Mutating a minibinder against a Brucella outer membrane autotransporter

The target is an outer membrane autotransporter from an unclassified Brucella, possibly a single domain of it.

Target sequence: MTLGAGTATITTDGGKTAQFSNKLTGSGTLAVSGSGTLILSAANDYSGNTTIANGSTLQLGDGSTDGSLAGNVANAGTLTFHNQNGTTFAGEISGAGSLVQNGTGALTLSGDSQSFAGTTTVSGSSLLVSGKLGAR

Starting binder sequence: MVQTVILMPKKKLEMHVPPSHLKIFITSKGAVVYILNGKKYEPEPDKNDKIFIELDLKKPSVLIIYPKKYAAEVIIEQN

Backbone model:
Amino acid sequence: MTLGAGTATITTDGGKTAQFSNKLTGSGTLAVSGSGTLILSAANDYSGNTTIANGSTLQLGDGSTDGSLAGNVANAGTLTFHNQNGTTFAGEISGAGSLVQNGTGALTLSGDSQSFAGTTTVSGSSLLVSGKLGAR
Amino acid sequence: MVQTVILMPKKKLEMHVPPSHLKIFITSKGAVVYILNGKKYEPEPDKNDKIFIELDLKKPSVLIIYPKKYAAEVIIEQN
């Protein structure tokens, strides 16, 4: 699916889970909203940023099929890495939400996430911070 | 810089740290392992469930932290 210029909003209602297994491409920005969970389980390469609204959850991977993003993430909700295999996120994570690594694959954060003011929870495998993470 | 990381039992945080001064404040009910450049330490918390670690790193270093039996809240101040 191609994200054209501008912002595409995906709203997932509370108690619901939506999953996109197809690659998201293009130049657009993705906005994740609603109080449910959006799962992205592909190697997404859209160049715009991703925003996660307060109360919303974006999950990368579904435990079997990995998910990834190329751009930056402004996280006011929950960003979860739930990948089977080891993955690297090279973008910037900002905002004051929750960052969760609960996948069986190790997660590497190689980007500069100094502006992230939230908490990070590691309940799967491991987290390697080879870039920067947190805080003001 | 300040980072807050919650580690479930036996789950590890690995950091590649430039030369810097670290203050690490850990809250846990049990021992928390840290490995600094391959050397292992296993401090026990005090009566208030606290561990304090202060490191003056003169070279780029590898720091691994994981709790054993109980989860840990790890606050890292880096200057």

All structures and effects described here come from a computer model, and none has been confirmed by experiment.

1. With the starting binder as the reference, what follows from mutating its lysine 12 to tyrosine? Result: The mutation is expected to reduce affinity. Like the lysine, Tyr12 lies against target Ser126 in the binder's second strand and forms a backbone hydrogen bond with Leu127. The losses are in the first strand, where binder Val2 gives up its backbone bond to target Ala135 and Gln3 leaves target Leu133. The ring may shift how the binder sits, so the reference keeps its lysine.

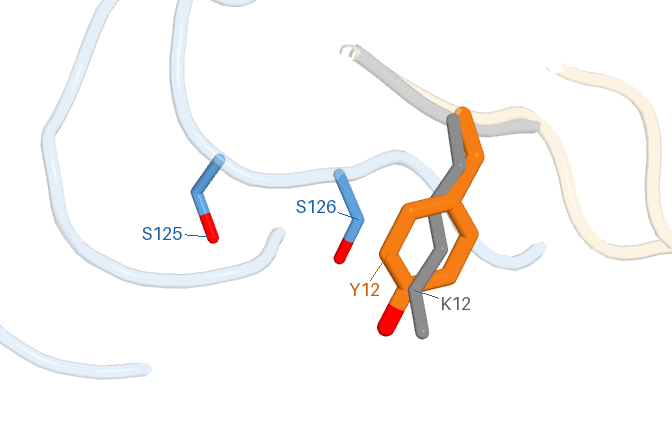
Lysine 12 to tyrosine beside target Ser125 and Ser126, with the old side chain in gray, the new one in orange and target residues in blue. Each close-up shows one of several predicted models, with close polar atoms joined by dashes; the text follows the consensus of the predictions, so the two can differ.

2. How does the binder fare on changing methionine 8 to asparagine? Result: Computed binding goes down sharply. Met8, in the loop after the first strand, hydrogen-bonds through its backbone to target Val122 and rests against Ser123. The mutant cannot be placed reliably on the target. A short polar side chain may be a poor substitute for methionine's long, nonpolar one, and Met8 stays.

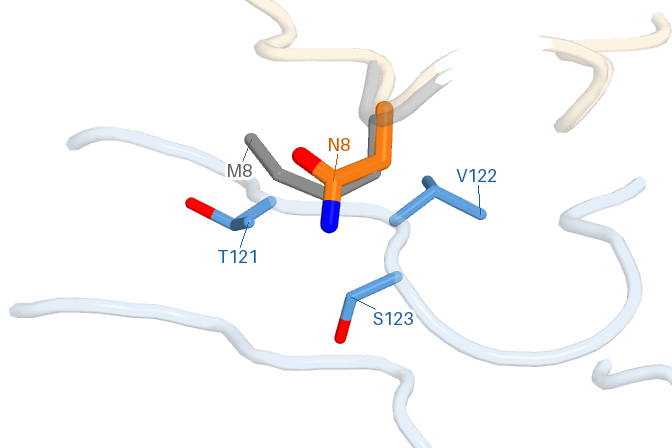
Methionine 8 to asparagine, with target Thr121, Val122 and Ser123.

3. What is the effect of changing lysine 11 to asparagine in the binder's loop? Result: Computed binding goes down. Asn11 keeps the lysine's contacts with target Val122, Ser123 and Gly124, reaches Ser125, and hydrogen-bonds to the backbone of Gly124 and Ser125. Meanwhile, binder Val2 loses its bond to target Ala135. New hydrogen bonds need not bring a net gain, perhaps because they replace bonds to water, and the mutation is dropped.

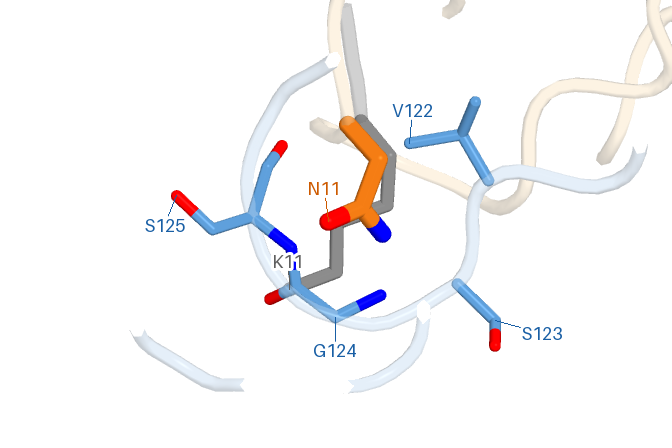
Lysine 11 to asparagine, alongside target Val122 through Ser125.

4. What happens when methionine 1 to aspartate is paired with glutamine 3 to methionine? Result: The pair is expected to enhance affinity greatly. In the binder's first strand, Met1 simply touches target Gln114, whereas Asp1 also hydrogen-bonds to it. Gln3 contacts target Leu133, while Met3 contacts both Leu133 and Val129. A carboxylate suits the glutamine's amide and methionine suits the hydrophobic pair, though their contributions cannot be separated. This design becomes the reference.

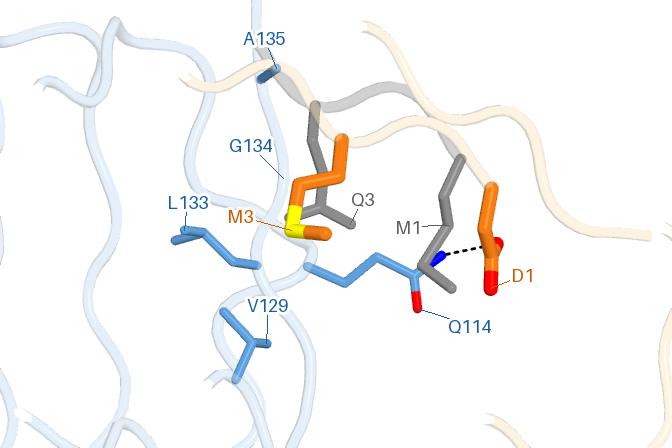
Methionine 1 to aspartate and glutamine 3 to methionine, with target Gln114, Val129 and Leu133.

5. How does the binder respond to methionine 3 to glutamate together with isoleucine 6 to histidine? Result: A large drop in computed binding follows. In the reference, Met3 lies against target Val129 and Leu133, while Ile6 touches Thr121 and forms backbone bonds with Thr120 and Val122. No dependable arrangement emerges for the mutant. A charge beside hydrophobic residues is a plausible cause, but the histidine could also be responsible. Neither is kept.

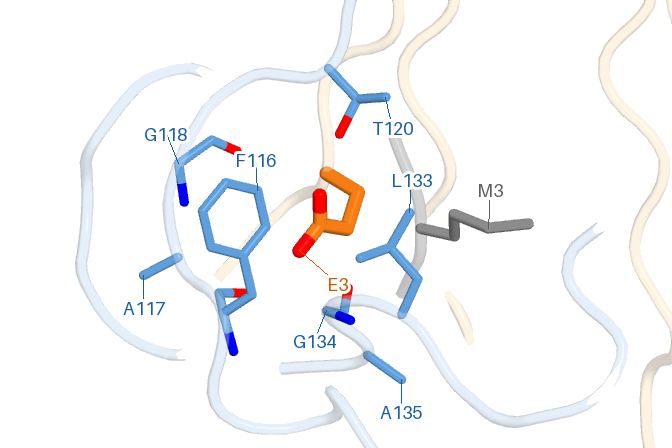
Methionine 3 to glutamate, near target Phe116, Thr120 and Leu133.

6. What comes of changing leucine 13 to isoleucine in the binder's second strand? Result: This is expected to reduce affinity substantially. Ile13 retains the leucine's contact with target Leu127 and adds Val129. Elsewhere, binder Ile6 gains a contact with target Thr119, and Lys11 a hydrogen bond to the backbone of target Gly124. These gains do not explain the outcome, although branching nearer the backbone might fit less comfortably here. Leu13 remains.

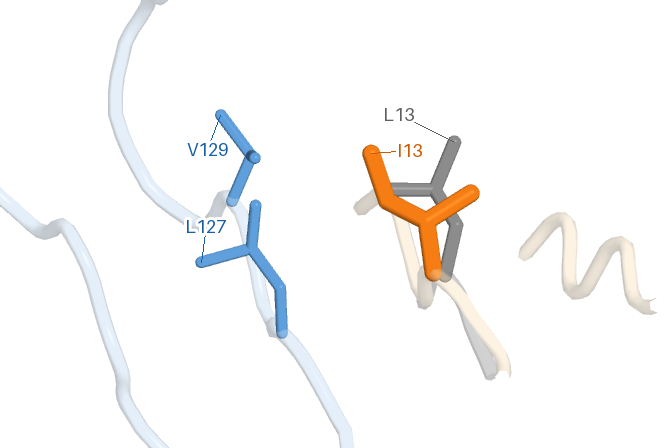
Leucine 13 to isoleucine, with target Leu127 and Val129.

7. What if leucine 7 to valine accompanies lysine 11 to asparagine? Result: Computed binding falls steeply. Binder Leu7 and Lys11 both meet target Val122 in the reference, and the mutant's position is too uncertain to assign contacts. Valine's shorter reach may loosen that packing, but Asn11 is already unfavorable in round 3, so the loss cannot be pinned on valine. The reference is unchanged.

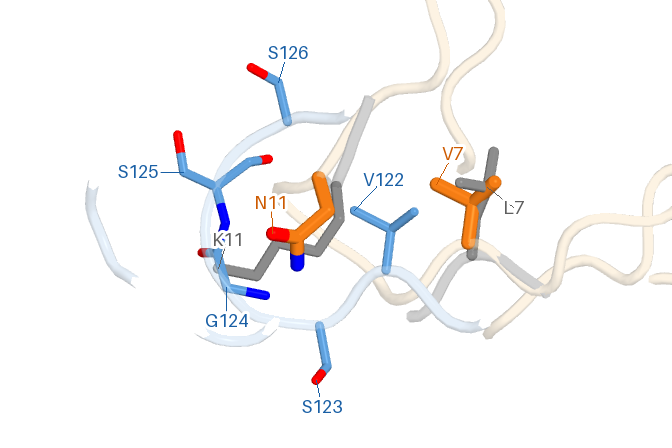
Leucine 7 to valine and lysine 11 to asparagine, around target Val122 through Ser126.

8. How does isoleucine 6 to threonine affect the binder? Result: The mutation is expected to enhance affinity. Thr6 has the same backbone bonds to target Thr120 and Val122, and the same contact with Thr121, so the contacts alone give no reason. Threonine preserves the branched shape that favors a strand, and its hydroxyl may better suit a partly polar neighbor. Thr6 joins the reference.

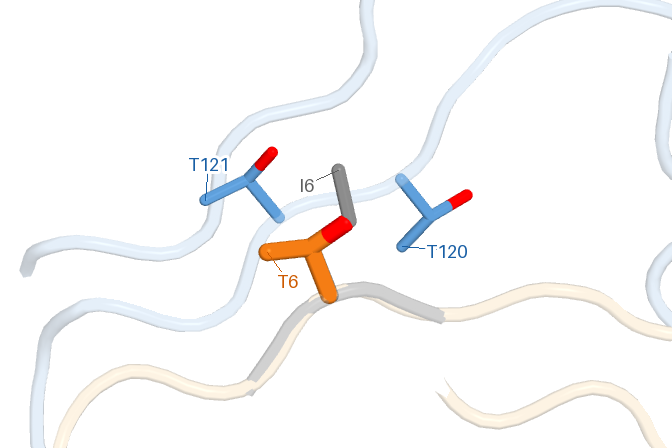
Isoleucine 6 to threonine, opposite target Thr120 and Thr121.

9. What is the outcome of threonine 6 to alanine combined with leucine 13 to isoleucine? Result: Computed binding goes down a long way. The model finds no convincing placement, leaving the former contacts of binder Thr6 with target Thr121, and of Leu13 with target Leu127, in doubt. Alanine favors strands less than threonine does, but Ile13 alone is very costly in round 6 and could account for the drop. Both are discarded.

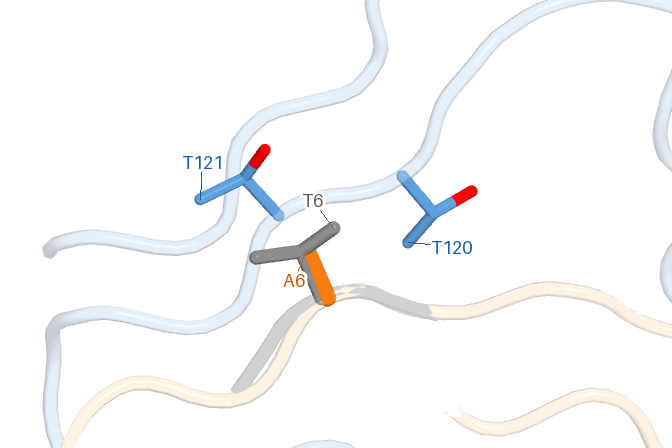
Threonine 6 to alanine, with target Thr120 and Thr121.

10. What do threonine 6 to lysine and methionine 8 to lysine do together? Result: They are expected to reduce affinity markedly. Binder Lys6 still touches target Thr121, Lys8 still touches Ser123, and their backbone bonds persist. The contacts leave the loss unexplained, though these target residues offer no negative charge to compensate for confining the lysines. Thr6 and Met8 stay.

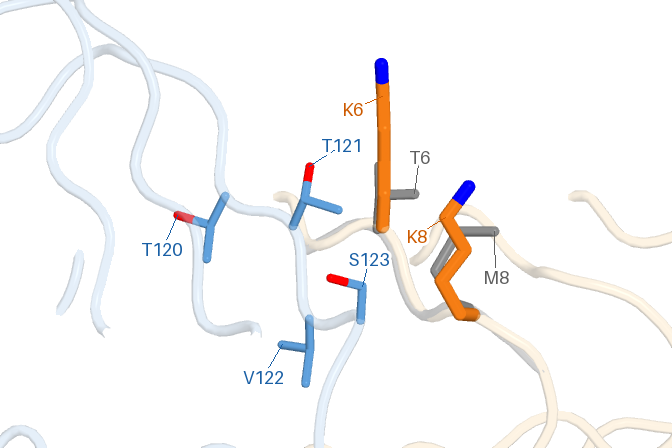
Threonine 6 to lysine and methionine 8 to lysine, along target Thr120 through Ser123.

11. How does aspartate 1 to valine fare alongside glutamate 14 to lysine? Result: There is a large decline in computed binding. Binder Val1 cannot make the aspartate's side-chain hydrogen bond and only grazes target Gln114. Lys14 matches the glutamate's backbone bonds to target Leu127 and Val129 and its contact with Leu128. The missing bond is the visible change, but the charge reversal may matter too. Neither mutation carries forward.

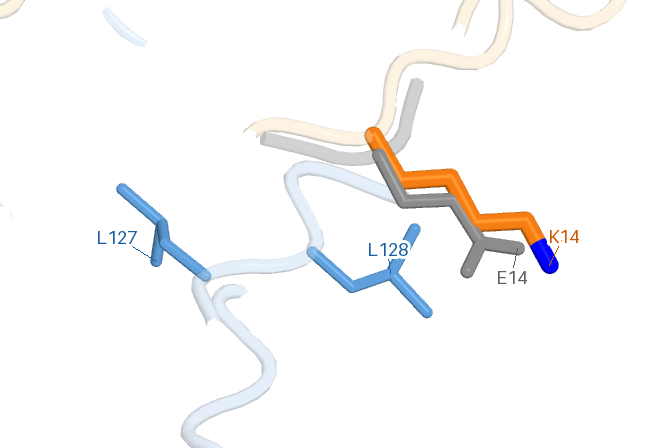
Glutamate 14 to lysine, beside target Leu127 and Leu128.

12. What follows from threonine 6 to isoleucine plus histidine 16 to leucine? Result: Computed binding is essentially unchanged. Binder Ile6 makes the same contacts as the threonine. In the second strand, Leu16 keeps the histidine's contact with target Leu128, adds Ser130 and shows a backbone bond to Val129. Since round 8 favors Thr6, a gain from leucine may be offsetting the reversal. The reference stands.

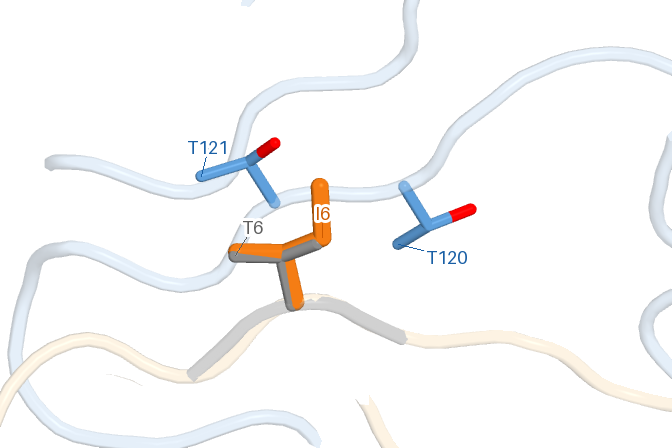
Threonine 6 to isoleucine, next to target Thr120 and Thr121.

13. What happens with lysine 11 to alanine and lysine 12 to phenylalanine? Result: The pair is expected to reduce affinity severely. Binder Ala11 still meets target Val122 and Ser123 but loses Gly124 and Ser125, which the lysine reaches in this reference. Phe12 preserves backbone bonds to target Ser125 and Leu127 and adds contact with Ser126. Lost coverage of the target's loop may contribute, as may the ring, given round 1. Both lysines are retained.

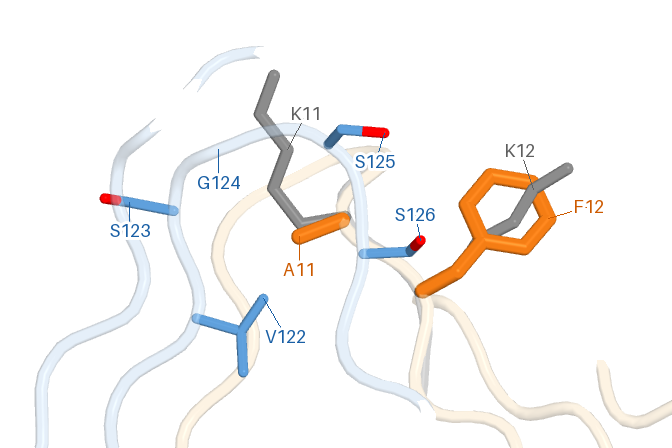
Lysine 11 to alanine and lysine 12 to phenylalanine, with target Val122 through Ser126.

14. What is the effect of lysine 12 to arginine with glutamate 14 to aspartate? Result: Computed binding goes down. Binder Arg12 gains contact with target Ser126 and stays bonded to Leu127, but loses the backbone bond to Ser125. Asp14 keeps the glutamate's contacts, although aspartate is shorter and generally less suited to strands. Both charges are conserved, so shape may matter at either position. The pair is set aside.

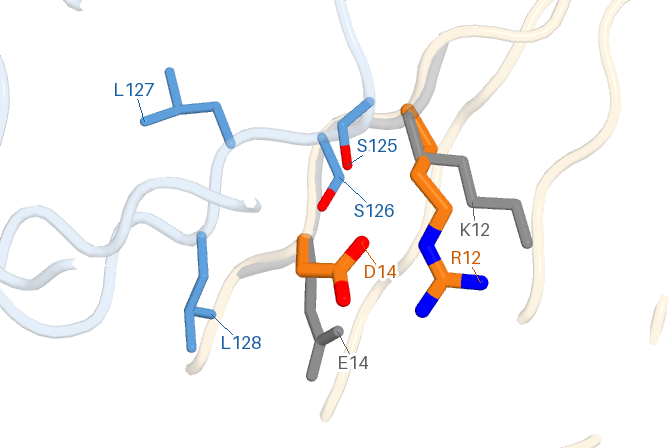
Lysine 12 to arginine and glutamate 14 to aspartate, facing target Ser125 through Leu128.

15. How does the binder respond to histidine 16 to leucine with lysine 69 to aspartate? Result: Computed binding goes up. Binder Leu16 again contacts target Leu128 and Ser130 and bonds to the backbone of Val129, while Lys12 gains contact with target Ser126. Binder position 69, in a loop, has no lasting target contact before or after. Leucine against leucine is a plausible source of the gain and agrees with round 12, but an indirect effect of Asp69 remains possible. Both enter the reference.

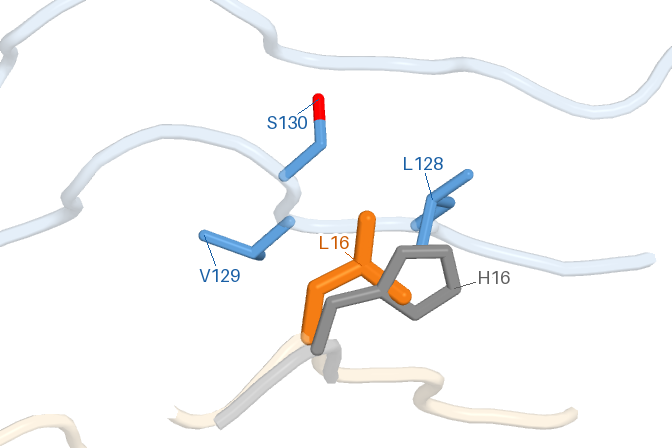
Histidine 16 to leucine, with target Leu128, Val129 and Ser130.

16. What comes of changing glutamate 14 to methionine? Result: Affinity is expected to stay about the same. Binder Met14 reproduces the glutamate's backbone bonds to target Leu127 and Val129 and its contact with Leu128. This suggests that a negative charge is not essential here. With no clear gain, Glu14 stays.

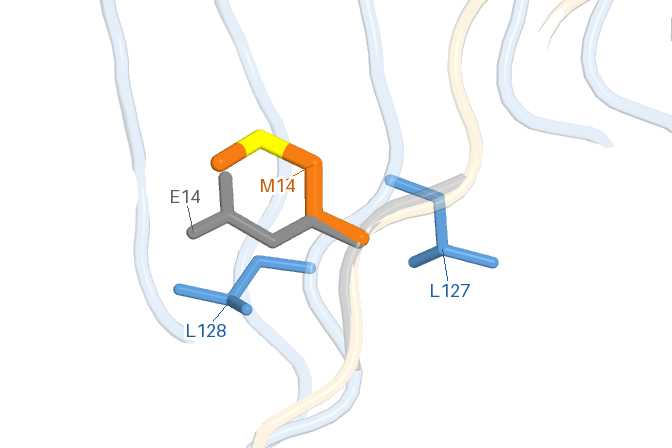
Glutamate 14 to methionine, near target Leu127 and Leu128.

The best design is the reference from round 15, carrying Asp1, Met3, Thr6, Leu16 and Asp69. Its interface is modelled with confidence, and its predicted binding is far stronger than that of the starting binder.

Final binder sequence: DVMTVTLMPKKKLEMLVPPSHLKIFITSKGAVVYILNGKKYEPEPDKNDKIFIELDLKKPSVLIIYPKDYAAEVIIEQN

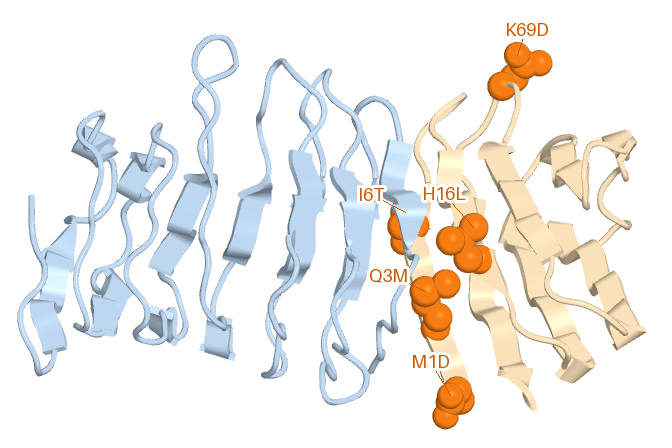
The whole final complex, with the target in pale blue, the binder in pale orange and the side chains that differ from the start as orange spheres.

For this target, the predictions favor a binder that pairs with two strands through backbone hydrogen bonds. Binder positions 6 and 8 bond to target Thr120 and Val122, while positions 12, 14 and 16 bond along Ser125, Leu127 and Val129. Nonpolar side chains cover the hydrophobic residues: Met3 at target Val129 and Leu133, Leu7 at Val122, Leu13 at Leu127, and Leu16 at Leu128. Asp1 supplies a hydrogen-bond partner for target Gln114, and the small, branched Thr6 suits Thr121. The support for Asp1, Met3, Leu7 and Leu16 comes only from paired mutations.

The predictions also favor keeping the long side chains of binder Met8, Lys11 and Lys12, while position 14 accepts glutamate or methionine. They argue against asparagine at 8 or 11, tyrosine at 12 and isoleucine at 13, and less certainly against added charge at 3, 6 or 8. Extra contacts alone are a poor guide, since several mutants gain them while their computed binding goes down.